Shaping an antibody against a bacterial toxin

The target is a toxin from Gammaproteobacteria, possibly one domain of a larger protein. Its site is a largely helical surface mixing hydrophobic, acidic and amide side chains.

Target sequence: MNYRLTAPAKEDLLSIWEYTTDRWNEQQADQYIDTLDTRFVWLTNTSSQWNPRPEIGDGIYTFPEQSHVIVFWELQSDIEILRVLHRRMDLQRHF

Starting antibody Fv: VH: QVQLQQPGSELVRPGASVKLSCKASGYNLTSNESHWVKQRPGQGLEWIGNIYLRHGNINYNEKFKRKATLTVDTSSNTAYMELSSLTSEDSAVYFCTVNLTPYWGQGTSVTVSS VL: DVVMTQTPLSLPVSLGDQASISCRSSQSALNIIGINFLHWYLQKPGQSPKLLIYKASNRASGVPDRFSGSGSGTDFTLKISRVEAEDLGVYFCSQKRHALATFGGGTKLEIK

Numbering runs sequentially along each chain. Every structure here is a model, and every binding effect is predicted by scoring those models, with nothing measured.

At the start, light-chain I32, I33 and I35 cover a hydrophobic patch of target L13, W17, I33 and F40. Light-chain K55 pairs with target E26 and D30, light-chain R97 pairs with target D37, and heavy-chain Y52 hydrogen-bonds to target Q31. This design is the current lead until another beats it.

Problem: What happens with heavy-chain N32->S in CDR-H1 and light-chain Y54->H in the framework?

Solution: Predicted binding is greatly reduced. The original residues only graze target Q27 and E26, respectively, yet the variant cannot be placed with confidence. Such light contacts do not explain the loss.

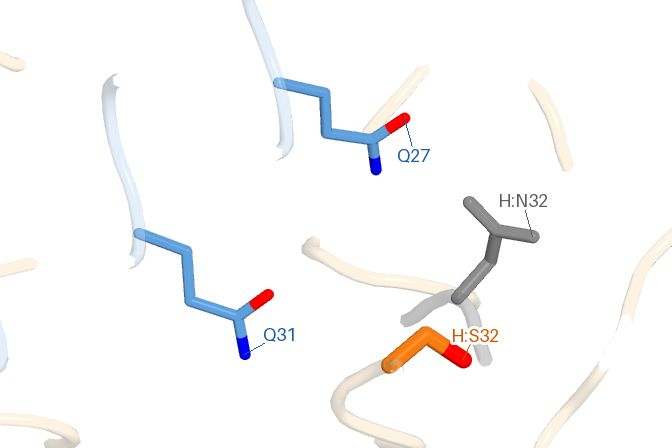
Heavy-chain N32->S near target Q27 and Q31, with the old side chain gray, the new one orange and target residues blue. These views use one predicted model apiece and draw its polar contacts as dashes; the text follows the consensus of the predictions, so the two can differ.

Problem: How does heavy-chain E33->Q, removing a charge from CDR-H1, fare?

Solution: It underperforms in silico. The glutamate just brushes target Q31, and the glutamine variant has no reliable pose, leaving the cause unclear.

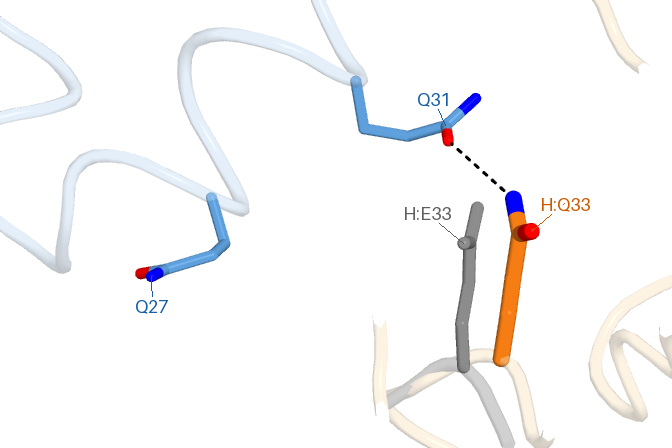
Heavy-chain E33->Q beside target Q27 and Q31.

Problem: What about heavy-chain E33->D, which keeps the charge on a shorter side chain?

Solution: It is predicted to bind far worse. A faint contact with target Q31 again gives way to an uncertain pose. Negative charge alone is evidently insufficient.

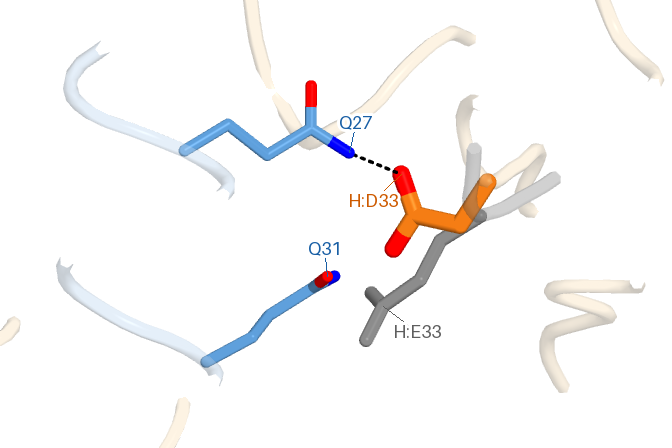
Heavy-chain E33->D beside target Q27 and Q31.

Problem: What does heavy-chain P102->E do in CDR-H3?

Solution: Predicted binding is improved, and this becomes the current lead. Neither residue touches the target steadily. Elsewhere, heavy-chain R54 gains a hydrogen bond to target Q28, while heavy-chain Y52 loses its bond to target Q31. Removing proline's constraint may let the loops settle differently.

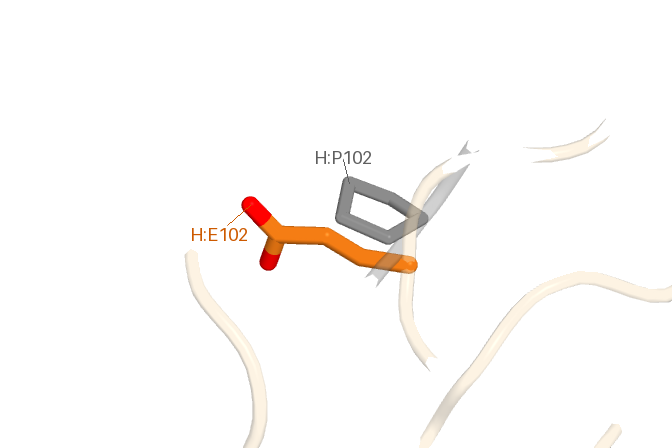
Heavy-chain P102->E, with no target residue near enough to draw.

Problem: How does heavy-chain E33->Q behave on this new background?

Solution: It is inferior by the score. The glutamate here hydrogen-bonds to target Q27, whereas glutamine finds no steady partner. Heavy-chain N99 also stops resting against target Q27, and light-chain K55 against target E26, suggesting a wider loosening.

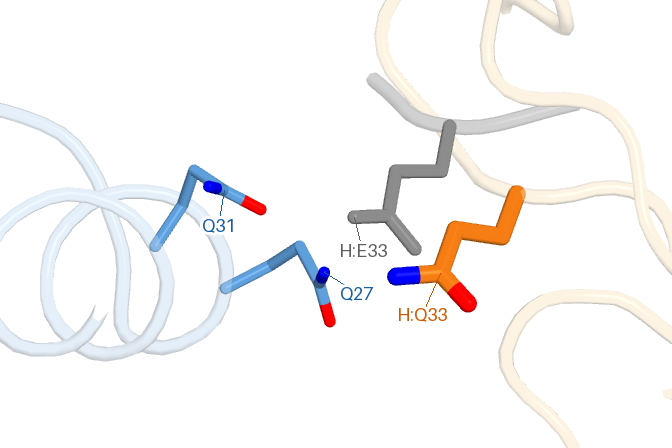
Heavy-chain E33->Q with target Q27 and Q31.

Problem: What follows from heavy-chain H55->Y in CDR-H2 with light-chain A99->G in CDR-L3?

Solution: The pair outperforms the current lead in silico and is carried forward. Histidine lies against target Q31 alone, while tyrosine spreads across target Q31, Y32, T35 and Q66. The glycine skims target D34, where alanine has no steady contact, though light-chain K55 loses its packing against target E26. The larger ring plausibly covers more surface, but this round cannot divide the credit.

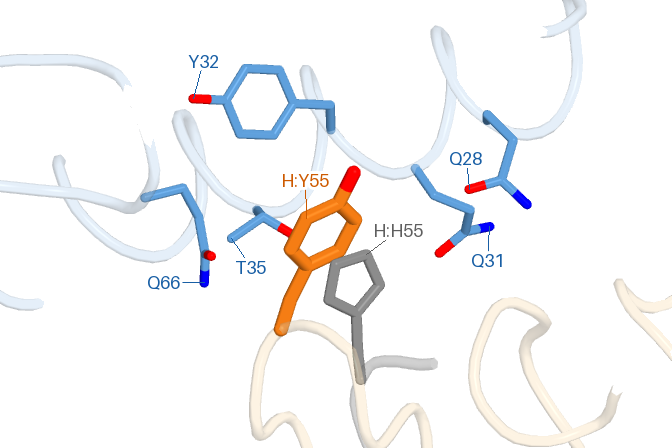
Heavy-chain H55->Y among target Q28, Q31, Y32, T35 and Q66.

Problem: What is the effect of heavy-chain N99->L in CDR-H3 with light-chain I32->L in CDR-L1?

Solution: The variant is predicted to bind much worse. Heavy-chain N99 packs against and hydrogen-bonds to target Q27; leucine, with no polar group, loses touch. The light-chain leucine keeps isoleucine's contacts with target L13, I33, D37 and F40 and adds target Y3 and L5. Either substitution could be responsible.

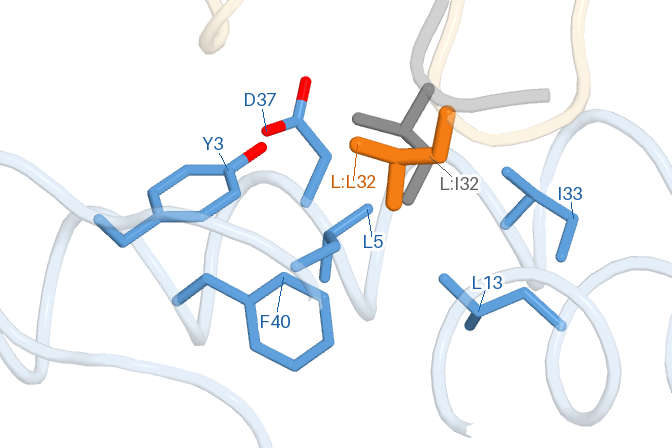
Light-chain I32->L with target Y3, L5, L13, I33, D37 and F40.

Problem: Where do heavy-chain E33->T and Y55->F together leave the design?

Solution: Predicted binding is essentially unchanged, so the current lead stays. Threonine preserves the hydrogen bond that glutamate now makes to target Q31, and phenylalanine covers the same residues as tyrosine. Neither the charge nor the ring's hydroxyl seems essential, although the two effects could offset each other.

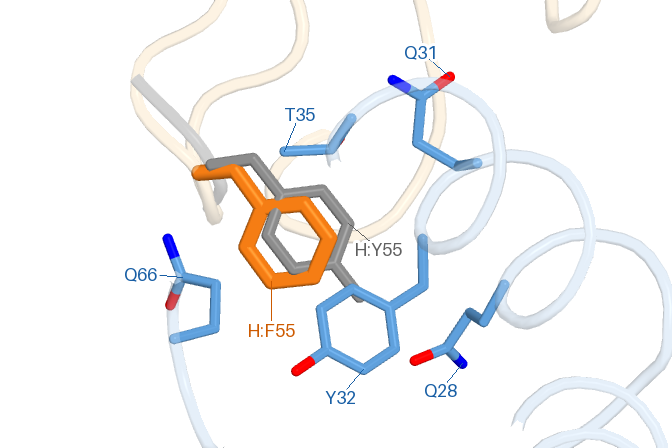
Heavy-chain Y55->F among target Q28, Q31, Y32, T35 and Q66.

Problem: What does heavy-chain E33->Q do alone, now that heavy-chain Y55 is present?

Solution: Predicted binding is reduced. The hydrogen bond moves from target Q31 to target D34. Heavy-chain Y52 and N99 pick up bonds to target Q31, but heavy-chain Y55 leaves that residue and light-chain R97 loses its salt bridge to target D37. The new bonds apparently do not repay these losses.

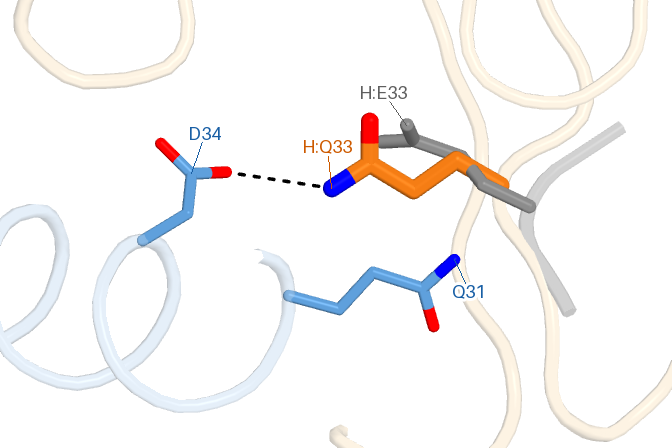
Heavy-chain E33->Q with target Q31 and D34.

Problem: What does light-chain I32->L do by itself?

Solution: It is far inferior by the score. Leucine again adds target Y3 and L5 to the old contacts, but heavy-chain Y55 slips off target Q31 and heavy-chain N99 switches its hydrogen bond from target Q27 to Q31. Moving the side chain's branch point may shift how the whole antibody sits. Touching more residues need not mean fitting better.

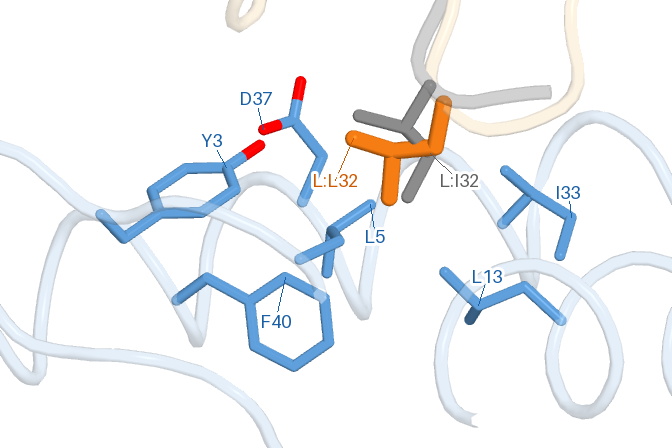
Light-chain I32->L with target Y3, L5, L13, I33, D37 and F40.

Problem: How do heavy-chain Y27->K in CDR-H1 and Y55->D in CDR-H2 fare?

Solution: Together they underperform in silico. Lysine loses the hydrogen bond from heavy-chain Y27 to target Q27. Aspartate hydrogen-bonds to target T35 and Q66 but gives up the ring's packing on target Q31, Y32 and Q66. Broad coverage may matter more here than polar bonds, though neither substitution is isolated.

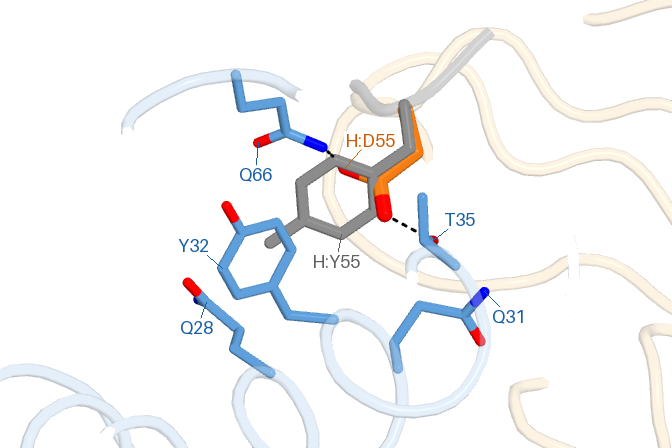
Heavy-chain Y55->D among target Q28, Q31, Y32, T35 and Q66.

Problem: What comes of light-chain I35->L in CDR-L1?

Solution: It is predicted to bind worse. Both isomers rest on target W17, but with leucine, light-chain R97 loses target D37, heavy-chain Y55 leaves target Q31, and heavy-chain N99 loses its bond to target Q27. A small change in shape seems to travel across the interface.

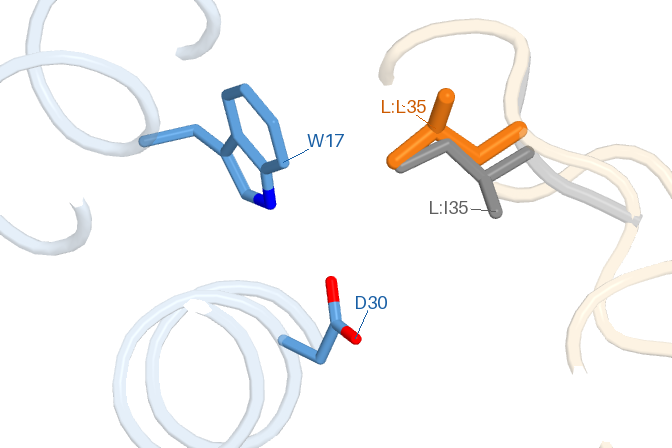
Light-chain I35->L near target W17 and D30.

Problem: What happens when heavy-chain E33->S accompanies light-chain G99->K?

Solution: Predicted binding falls sharply. Serine drops the hydrogen bond to target Q31 and merely grazes target Q27. Lysine makes no steady contact, even though glycine lies near the acidic target D34. Heavy-chain Y55 also loses target Y32 and Q66. Lysine may lack room, but serine could equally be the cause.

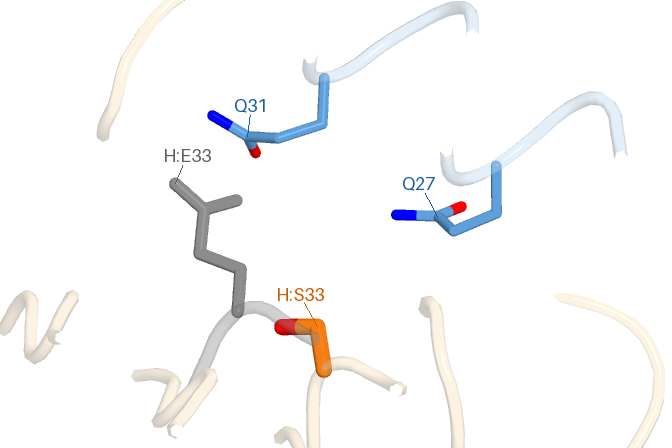
Heavy-chain E33->S beside target Q27 and Q31.

Problem: How does the design respond to heavy-chain N57->E in CDR-H2 with light-chain K55->T in CDR-L2?

Solution: It underperforms badly in silico. In the current lead, heavy-chain N57 hydrogen-bonds to target T35 and light-chain K55 forms salt bridges with target E26 and D30; the variant has no dependable pose. Removing a positive charge and adding a negative one probably suits this acidic surface poorly.

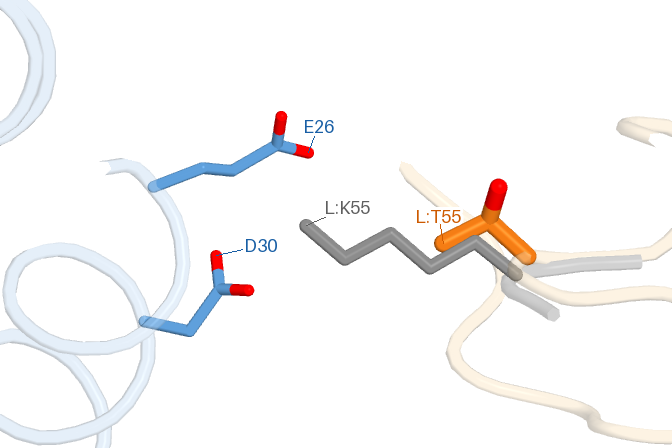
Light-chain K55->T near target E26 and D30, with the variant laid onto the earlier design's pose.

Problem: What results from heavy-chain Y52->R in CDR-H2 with light-chain I33->V in CDR-L1?

Solution: The pair is much inferior by the score. Arginine keeps tyrosine's packing on target Q31 and adds hydrogen bonds to its side chain and backbone. Valine retains target L13, W17 and I33 and adds L14. However, heavy-chain R54, Y55 and N99 lose contacts with target Q28, Q31 and Q27, respectively, so the rearrangement may cost more than it gains.

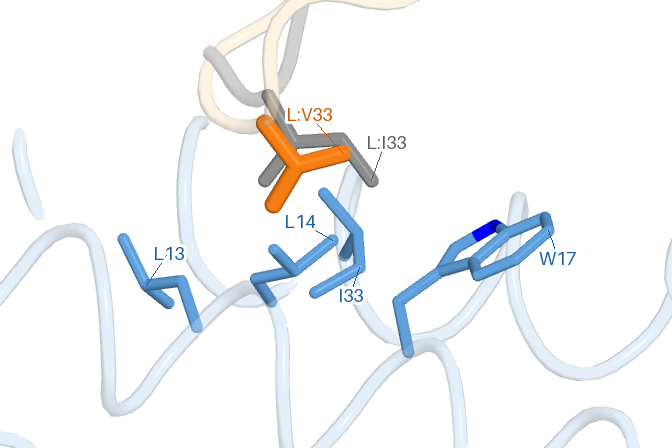
Light-chain I33->V with target L13, L14, W17 and I33.

Problem: And light-chain I33->V alone?

Solution: Predicted binding is reduced. Valine touches target L13, W17 and I33 just as isoleucine does, but the salt bridge from light-chain R97 to target D37 disappears. Being a carbon smaller, valine may fill the patch less well. The steeper drop in the previous round suggests that heavy-chain Y52->R adds its own cost.

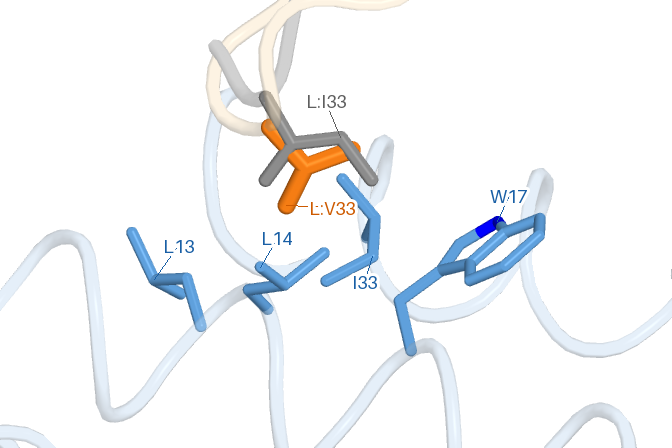
Light-chain I33->V alone, with target L13, L14, W17 and I33.

Problem: What do heavy-chain R54->N in CDR-H2 and light-chain H98->N in CDR-L3 bring?

Solution: The pair is predicted to bind better and becomes the current lead. Heavy-chain N54 gives up arginine's hydrogen bond to target Q28 and only brushes target Q28 and Q66. Light-chain N98 keeps histidine's bond to target D37, loses its packing on target V41 and gains a backbone hydrogen bond to target D34. The compact amide may seat the loop better, but neither substitution is tested alone.

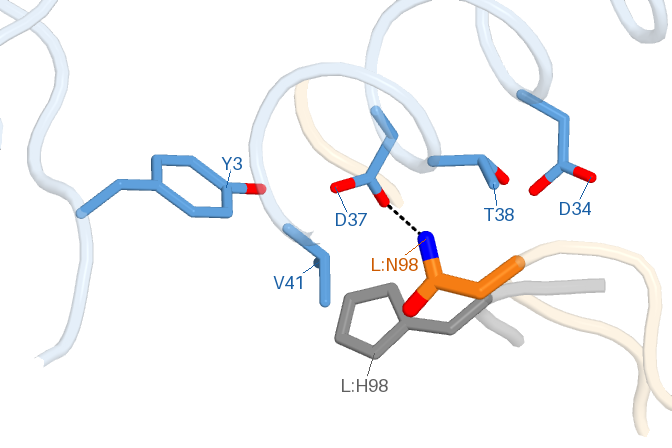
Light-chain H98->N with target Y3, D34, D37, T38 and V41.

This last lead is the best design overall, with a confidently modelled interface and far better predicted binding than the start. It carries heavy-chain R54->N, H55->Y and P102->E, and light-chain H98->N and A99->G.

Final sequence: VH: QVQLQQPGSELVRPGASVKLSCKASGYNLTSNESHWVKQRPGQGLEWIGNIYLNYGNINYNEKFKRKATLTVDTSSNTAYMELSSLTSEDSAVYFCTVNLTEYWGQGTSVTVSS VL: DVVMTQTPLSLPVSLGDQASISCRSSQSALNIIGINFLHWYLQKPGQSPKLLIYKASNRASGVPDRFSGSGSGTDFTLKISRVEAEDLGVYFCSQKRNGLATFGGGTKLEIK

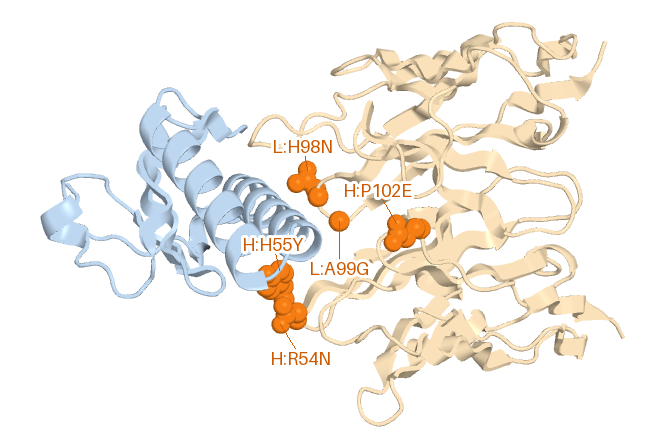
The final complex, with the target pale blue, the binder pale orange and side chains that differ from the start as orange spheres.

What, then, does this target want? The predictions favor isoleucine at light-chain 32, 33 and 35, covering target L5, L13, W17, I33 and F40. They favor positive partners for the acidic residues: light-chain K55 for target E26 and D30, K96 for target D34, and R97 for target D37. Compact light-chain N98 and G99 complete this with backbone bonds to target D34.

On the heavy chain, the predictions favor an aromatic ring at 55 over target Q31, Y32, T35 and Q66, tyrosine at 52, and asparagines at 57 and 99 bonding to target T35 and Q27. Position 33 does best with glutamate, or perhaps threonine, bonding to target Q31, and glutamate beats proline at 102 without steady contact. They disfavor glutamine or aspartate at heavy-chain 33, the leucine and valine swaps tried in CDR-L1, and new contacts that displace those already holding the interface together.